User: How does a binder grip a site where exposed aromatic rings and a greasy hollow lie beside acidic and polar groups? The target is a nucleotidyltransferase from Campylobacterota, and the binder is a nanobody.

Target: MDKTTLLLKLKALQPIYQKEGVLLLGIFGSYARGEEKEMSDIDILIETTPQFLKTYKGFRAFSKLDEMKEELEKIFQKNIDFVDKEGLKQHNNSYILENTLYVS

Starting nanobody: QVQLVESGGGLVQAGGSLRLSCAASGFSLRLADNAWFRRAPGKEREFVAAISGNGKIAFYTDSVKGRFTISRDHAKNTVSLQMNSLRPEDTAVYYCATELLATGREYWGQGTRVTVSA

Structure prediction before any mutation:
Amino acid sequence: MDKTTLLLKLKALQPIYQKEGVLLLGIFGSYARGEEKEMSDIDILIETTPQFLKTYKGFRAFSKLDEMKEELEKIFQKNIDFVDKEGLKQHNNSYILENTLYVS
Amino acid sequence: QVQLVESGGGLVQAGGSLRLSCAASGFSLRLADNAWFRRAPGKEREFVAAISGNGKIAFYTDSVKGRFTISRDHAKNTVSLQMNSLRPEDTAVYYCATELLATGREYWGQGTRVTVSA
């Protein structure tokens, strides 16, 4: 599955996750570069809304994200890695943000 | 025995900065999600910031986004909260909390007081 097909599938899933306060922003890593192999993880950049944190307070937010990740792993039959946009700012990792292929 | 000990609280003027530290013992922070909560006088404890066990997900309550940064030092087994551009409404007792990934068990520190004067 190439990056174009992956982005189309993520676009179709966006409304489901956005309704719960998780924005599927785009992909990065090997899939974004067209260097993916059969065992490659799918690296997804996400962002959460204030509504998400009101619904899933504190540690429950992480449990809910793990549930969503597992759902996507079943759909794509690949390991999914979530990276939060705010978390990237904390590690000064501008290269991911600069090399993300956005769904929209 | 699992323990969390906060430090770094104190009195600071509005616009100033503080760095809180939470030393964890009895477990590795890599195996836990970590959070900061706060309780202002006369108010309920509220969520401030959290970071996932693998460090890839961080959450901040809206009132602190862009001003506070949660981070970890695995060599020292500490969680930190860098607080910049402090406001009087940030005045609270700040608590470090963890949730162990394997058991779901939560641990809390006793808190460190932060006072922000006008």
């Amino acid at each position: 599955m190439d990056k174009t097909t992956l982005l189309l599938k993520l676009k179709a899933l966006q409304p489901i996750y956005q309704k719960e306060g998780v924005l599927l922003l785009g992909i990065f890593g090997s899939y974004a570069r067209g260097e993916e192999k059969e065992m490659s993880d799918i690296d997804i950049l996400i962002e959460t809304t204030p509504q998400f944190l009101k619904t899933y307070k504190g540690f429950r937010a992480f449990s809910k994200l793990d549930e969503m990740k597992e759902e996507l792993e079943k759909i794509f039959q690949k390991n999914i890695d979530f990276v939060d946009k705010e978390g990237l700012k904390q590690h000064n990792n501008s290269y991911i943000l600069e090399n993300t292929l956005y769904v929209s | 025995q699992v323990q969390l000990v906060e430090s770094g609280g104190g009195l600071v003027q509005a616009g100033g900065s503080l760095r809180l530290s939470c030393a964890a013992s009895g477990f590795s922070l890599r195996l836990a999600d970590n959070a900061w909560f706060r309780r202002a006088p006369g108010k309920e404890r509220e969520f401030v910031a959290a970071i996932s066990g693998n460090g890839k997900i961080a959450f901040y309550t809206d009132s602190v986004k862009g001003r506070f940064t949660i981070s970890r030092d695995h060599a020292k087994n500490t969680v930190s909260l860098q607080m910049n551009s402090l406001r009087p409404e940030d005045t609270a007792v700040y608590y470090c909390a963890t949730e162990l990934l394997a058991t779901g068990r939560e641990y809390w520190g006793q808190g460190t007081r932060v006072t922000v004067s006008a």

Model: It has to cover the hydrophobic surface without stranding polar groups away from water or partners. Here, CDR1 and CDR3 gather around target Phe59, while CDR2 runs from target Phe62 and the neighboring hollow to target Asp81 and Asp84. All structures and binding changes here are computed by a model, not measured. Numbering is sequential along each chain, with no antibody scheme.

User: What happens in a trial of F59W, T98K and E99N?

Model: Binder Phe59 fills the hollow formed by target Thr48, Phe52, Leu53, Ala61, Phe62 and Leu65. Binder Glu99 rests on the target's own Phe59, which Thr98 grazes. Predicted affinity falls steeply, so the start is kept. No reliable pose emerges. Tryptophan may be too large for the hollow, but its effect is not isolated.

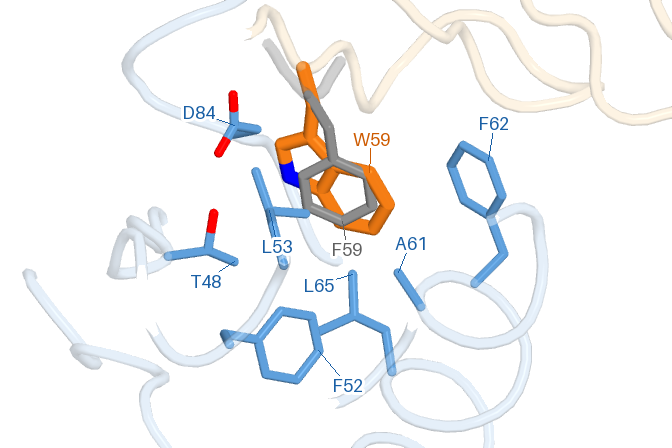
F59W, with the old side chain gray, the new one orange and target residues, including Phe52, Leu53 and Phe62, blue. In every panel, a dashed line is a polar contact in that particular model; the text goes by what most predictions agree on, which may be fewer bonds.

User: What about D33N?

Model: Binder Asp33 lies against target Phe59 and Phe62. Computed binding goes up, making this the best design so far. Asn33 touches the same rings, and a neutral amide probably costs less to bury there than a carboxylate. Elsewhere, binder Ala58 meets target Glu86, and target Gln90 trades packing with binder Tyr60 for a backbone hydrogen bond with binder Ile70.

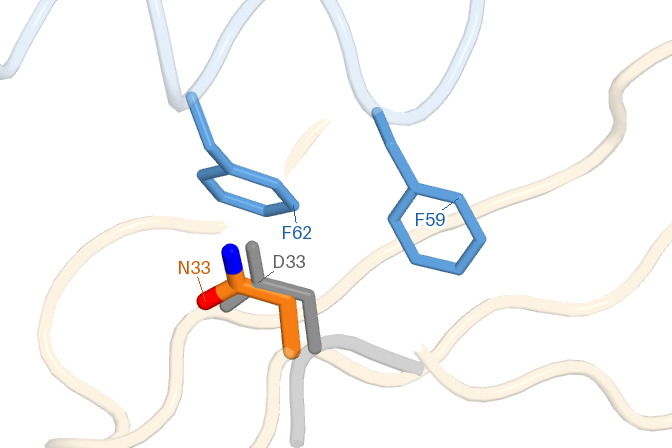
D33N beside target Phe59 and Phe62.

User: And adding A50M with A58Y?

Model: In CDR2, Ala50 touches target Phe62, while Ala58 touches target Glu86 and makes a backbone hydrogen bond to Asp84. Predicted affinity rises, and both swaps carry forward. Met50 spreads over target Gly58, Phe59 and Phe62, and Tyr58 reaches target Gly87 and His91. Either could help by covering more surface.

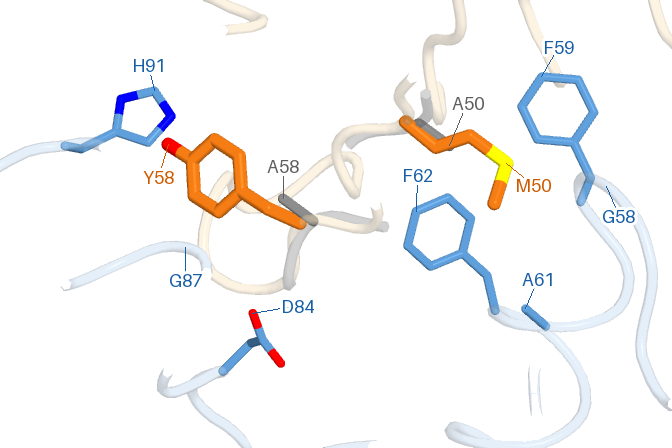
A58Y and A50M with target Phe59, Phe62, Gly87 and His91.

User: How do A35M, I57Y and E99L fare?

Model: Binder Ala35 and Glu99 flank target Phe59, and binder Ile57 nestles among target Phe62, Leu65, Phe82, Val83 and Asp84. Computed binding goes down sharply. Met35 adds target Gly58 and Leu99 stays on the ring, but Tyr57 loses Val83 and Asp84, and binder Phe59 leaves target Phe52. Tyrosine may be unseating CDR2, though the other swaps could contribute.

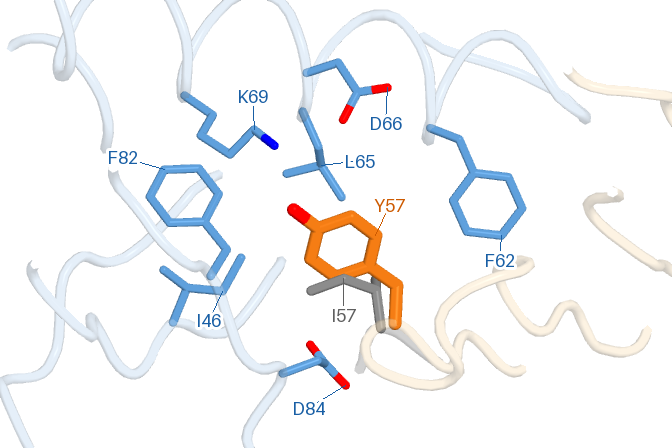
I57Y among target Ile46, Phe62, Leu65 and Phe82.

User: What comes of I57L with F59D?

Model: Binder Ile57 and Phe59 sit side by side over target Phe62 and Leu65. There is a large fall in predicted affinity, and no dependable pose to inspect. Placing a charge in the greasy hollow is a likely cause, so this says little about leucine alone.

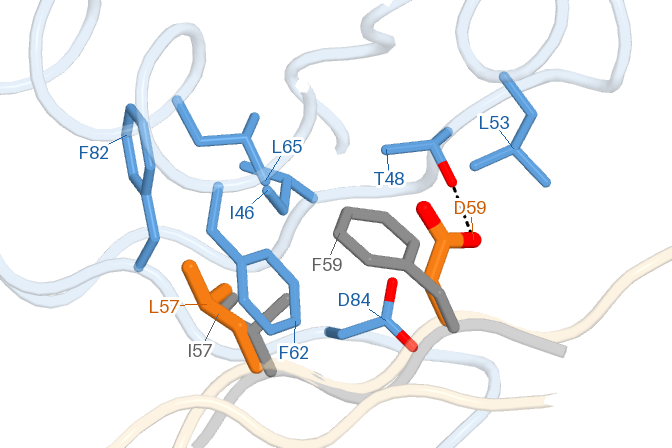
I57L and F59D near target Leu53, Phe62, Leu65 and Phe82.

User: Suppose the swaps are I51M, K56R and Y58K?

Model: Binder Ile51 skims target Phe62, and Tyr58 covers target Gly87 and His91. Binder Lys56 lies along target Val83, forms a salt bridge with Asp81 and pairs its backbone with that of Asp84. Computed binding goes far down. Met51 and Arg56 preserve the old contacts, while Lys58 hydrogen-bonds to His91 but leaves Gly87. Binder Ile57 also loses target Leu65, and binder Phe59 loses target Phe52, suggesting a looser fit across CDR2.

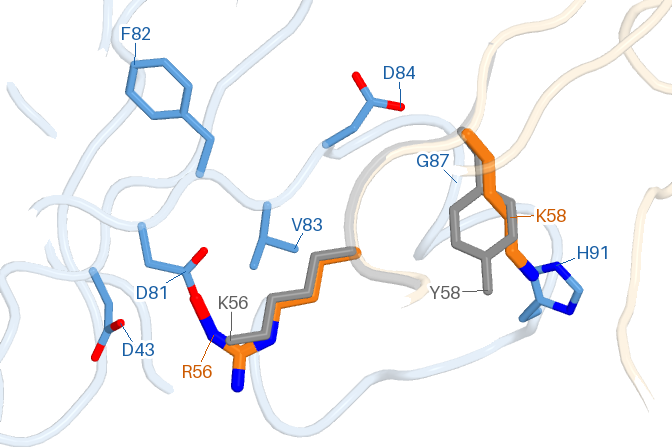
K56R and Y58K with target Asp81, Asp84, Gly87 and His91.

User: What do N34V, A97L and E106W do?

Model: Ala97 and Glu106 in CDR3 lean on target Phe59, which binder Asn34 only brushes. Predicted affinity falls heavily. The replacements gain no new partners, and the framework loses contacts with target Pro50, Leu53 and Gly58. Extra bulk around the ring may push the nanobody's body away.

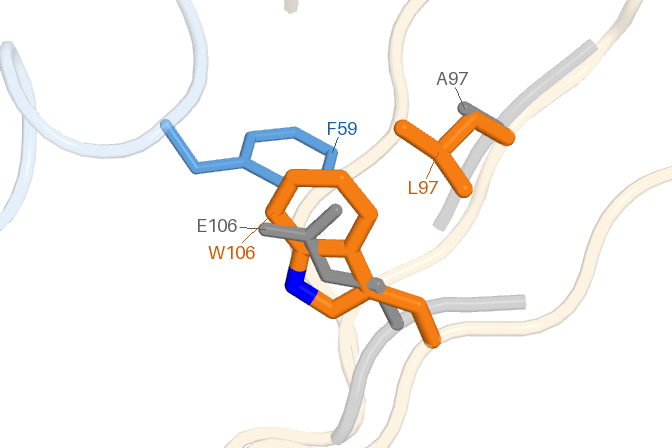
A97L and E106W around target Phe59.

User: And a trial of M50A, G55E and E99N?

Model: Binder Met50 spans target Gly58, Phe59 and Phe62, Gly55 has no lasting partner, and Glu99 touches target Phe59. Computed binding goes up, and this becomes the best design so far. Ala50 keeps only Phe62, Glu55 grazes target Gly87 and His91, and Asn99 stays on Phe59. Removing a charge beside that ring may help, as at position 33, but no swap is isolated. Methionine at 50 appears dispensable.

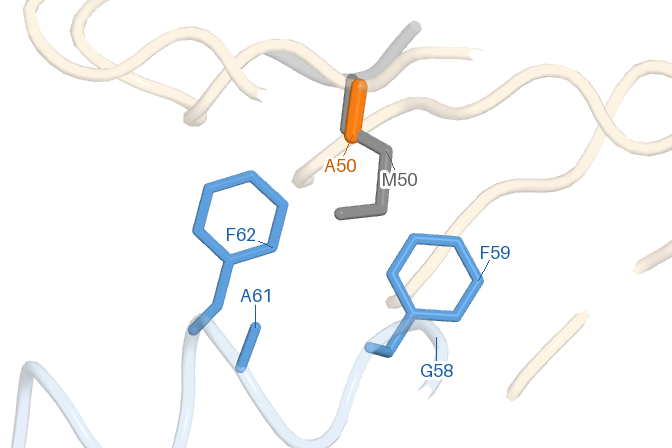
M50A beside target Gly58, Phe59 and Phe62.

User: How about A35I with S52R?

Model: Binder Ala35 abuts target Phe59, and Ser52 abuts target Phe62. The pair makes predicted affinity fall sharply. Ile35 adds target Gly58 and Phe62, and Arg52 forms a salt bridge with target Asp66, but binder Ile57 loses the contact it now has with target Ile46. Crowding may outweigh the added interactions.

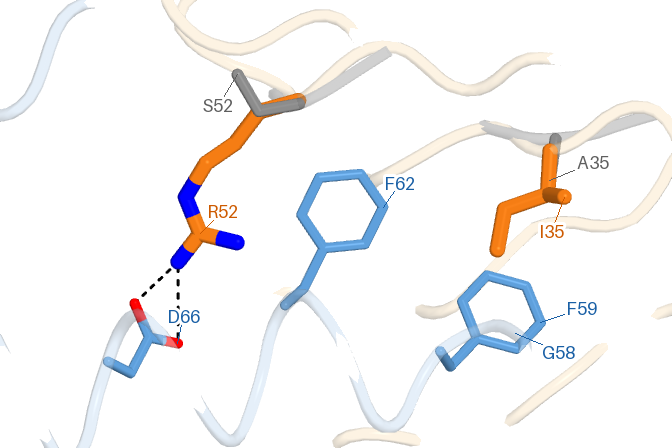
A35I and S52R with target Phe59, Phe62 and Asp66.

User: What does N33Q change?

Model: Binder Asn33 sits against target Phe59 and Phe62. Computed binding holds about level, so asparagine stays. Glutamine meets the same rings, which suggests that neutrality matters more here than exact length.

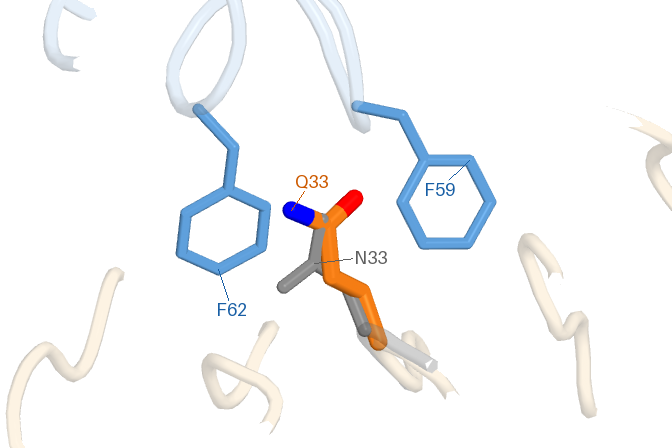
N33Q next to target Phe59 and Phe62.

User: What about N34M, S52M and Y58N together?

Model: Binder Asn34 has slight contact with target Phe59, and Ser52 rests on target Phe62. Binder Tyr58 now lies along target Glu86, Gly87 and Gln90, with a backbone hydrogen bond to Asp84. Predicted affinity falls a long way. Without a trustworthy pose, crowding at 52 and lost ring packing at 58 are only possibilities.

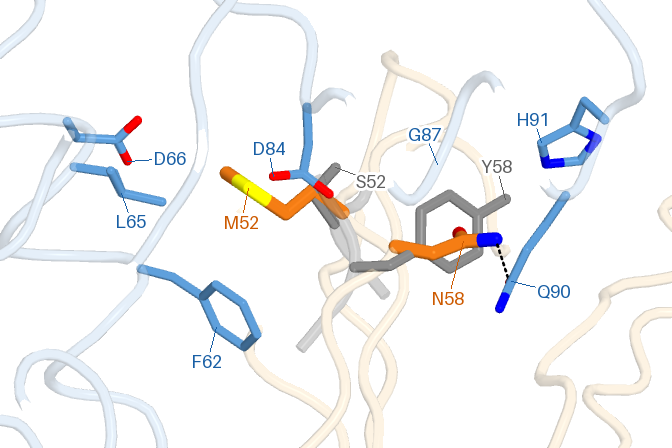
Y58N and S52M near target Phe62, Asp84, Gly87 and Gln90.

User: And S52R paired with N54T?

Model: Binder Ser52 touches target Phe62, while Asn54 just reaches target Asp81 and His91. Computed binding goes down a great deal. Arg52 again pairs with target Asp66, and Thr54 has no stable contact. Binder Ile57 loses target Ile46, and Tyr58 shifts from target Asp84 and Glu86 toward His91. Arginine, common to this loss and the earlier one, plausibly displaces the loop.

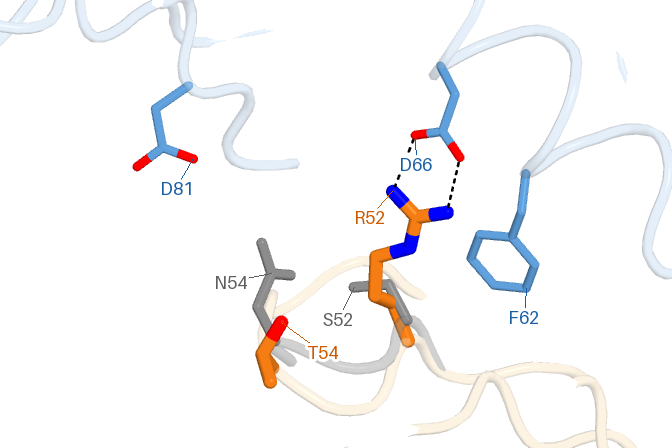
S52R and N54T with target Phe62, Asp66 and Asp81.

User: What happens with K56F?

Model: Binder Lys56 has its salt bridge to target Asp81, contact with Val83 and backbone bond to Asp84. Predicted affinity is about unchanged, and lysine is retained. Phenylalanine gives up the salt bridge, keeps the packing and backbone bond, and adds target His91. The charge pair seems replaceable.

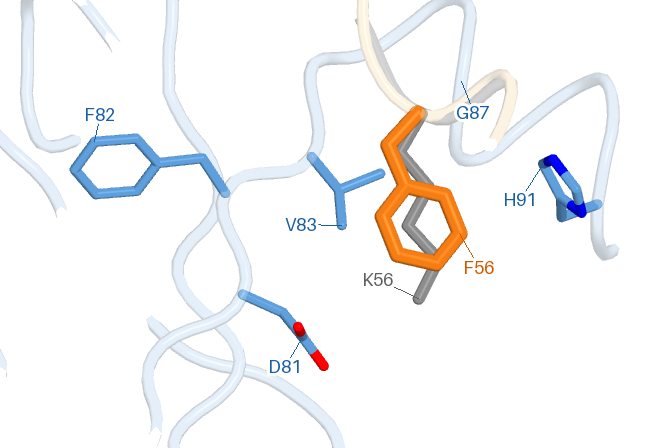
K56F beside target Asp81, Val83 and His91.

User: How does Y58I compare?

Model: Binder Tyr58 covers target Glu86, Gly87 and Gln90 and has a backbone bond to Asp84. Computed binding goes down. Ile58 keeps Gly87 and Gln90 but loses Glu86 and that bond, and binder Ile57 leaves target Ile46. A flat ring probably fits along this helix better than a side chain that branches near the backbone.

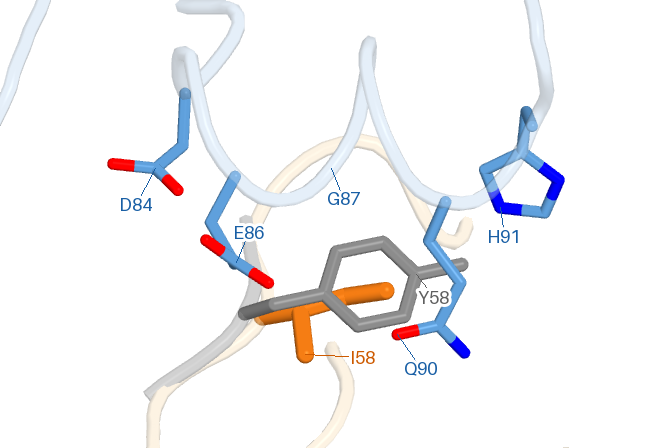
Y58I against target Asp84, Glu86, Gly87 and Gln90.

User: And K56N?

Model: Binder Lys56 stretches across target Asp81 and Val83, its backbone bonded to Asp84. Predicted affinity hardly moves, so lysine remains. Asn56 leaves Asp81, keeps Val83 and hydrogen-bonds to target His91. The backbone bond survives with every residue tried here, which may explain the tolerance.

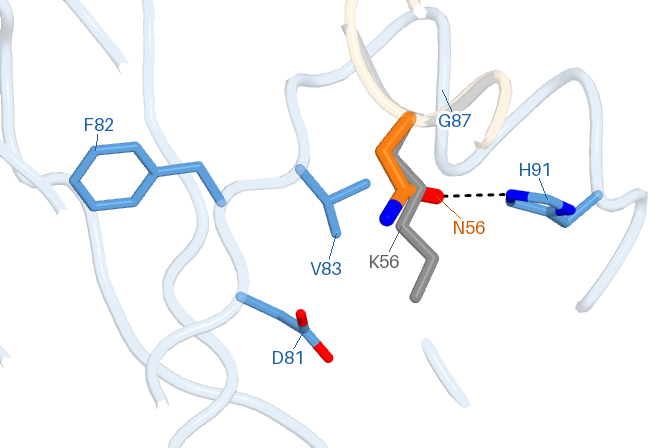
K56N near target Asp81, Val83 and His91.

User: What does S52F do alone?

Model: Binder Ser52 tucks against target Phe62. Computed binding goes down steeply. The new ring touches Phe62, but binder Ile57 no longer does, and binder Tyr58 loses target Asp84 and Glu86. Bulk at 52 appears to pry its neighbors away, consistent with the arginine and methionine trials.

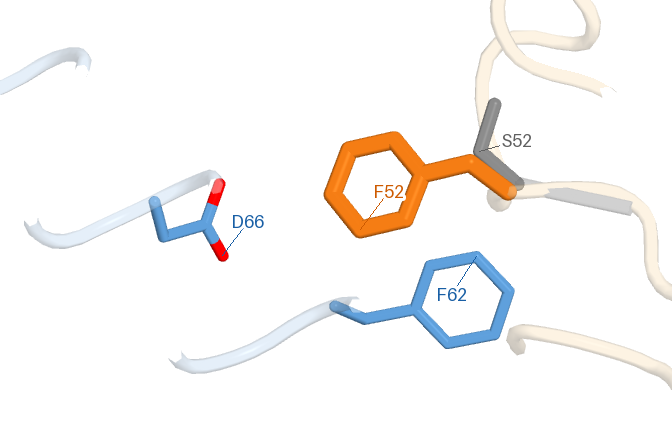
S52F with target Phe62 and Asp66.

User: What about N33D with F59Y?

Model: Binder Asn33 meets target Phe59 and Phe62, and binder Phe59 occupies the hollow. Predicted affinity falls greatly. Both replacements keep their partners, but binder Ile57 loses target Ile46, and Tyr58 loses target Asp84 and Glu86. Aspartate reverses an earlier favorable swap, and burying tyrosine's hydroxyl may add a cost, though their shares cannot be separated.

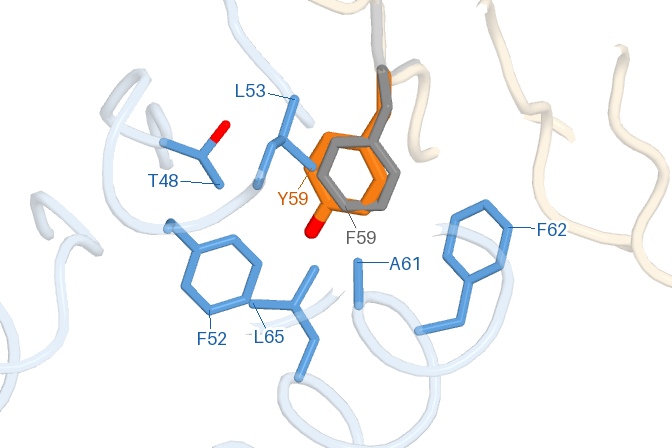
F59Y among target Thr48, Phe52, Leu53, Ala61, Phe62 and Leu65.

User: Which design ranks highest overall?

Model: The one carrying D33N, G55E, A58Y and E99N, with position 50 back at alanine. Its computed binding is far above the start's, and its interface is modelled with confidence.

Final nanobody: QVQLVESGGGLVQAGGSLRLSCAASGFSLRLANNAWFRRAPGKEREFVAAISGNEKIYFYTDSVKGRFTISRDHAKNTVSLQMNSLRPEDTAVYYCATNLLATGREYWGQGTRVTVSA

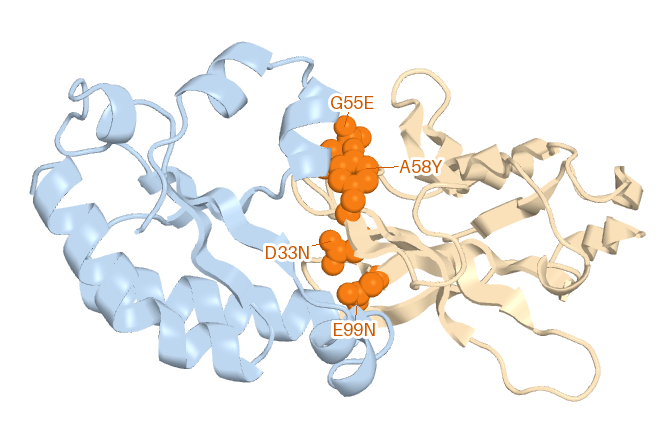
The whole final complex, with the target pale blue, the binder pale orange and side chains that differ from the start as orange spheres.

User: So what does this target want from a binder?

Model: The predictions favor a hydrophobic core in CDR2, with binder Phe59 in the hollow and Ile57 against target Ile46, Phe62, Leu65 and Phe82. Every trial altering either fares much worse, although each includes other swaps. Beside them, tyrosine is preferred at binder 58, along the helix bearing target Gly87 and Gln90. Binder 56 accepts varied side chains while keeping its backbone bond to target Asp84.

Around target Phe59 and Phe62, the predictions favor a neutral amide at binder 33, and perhaps at 99, with small serine at 52. Alanine also seems to suit 35 and 97, on evidence from combined swaps, and suffices at 50. They argue against bulk at 52, aspartate at 33, and probably charge or extra size at binder 59. An added contact or salt bridge is not expected to raise affinity if it unseats the CDR2 core.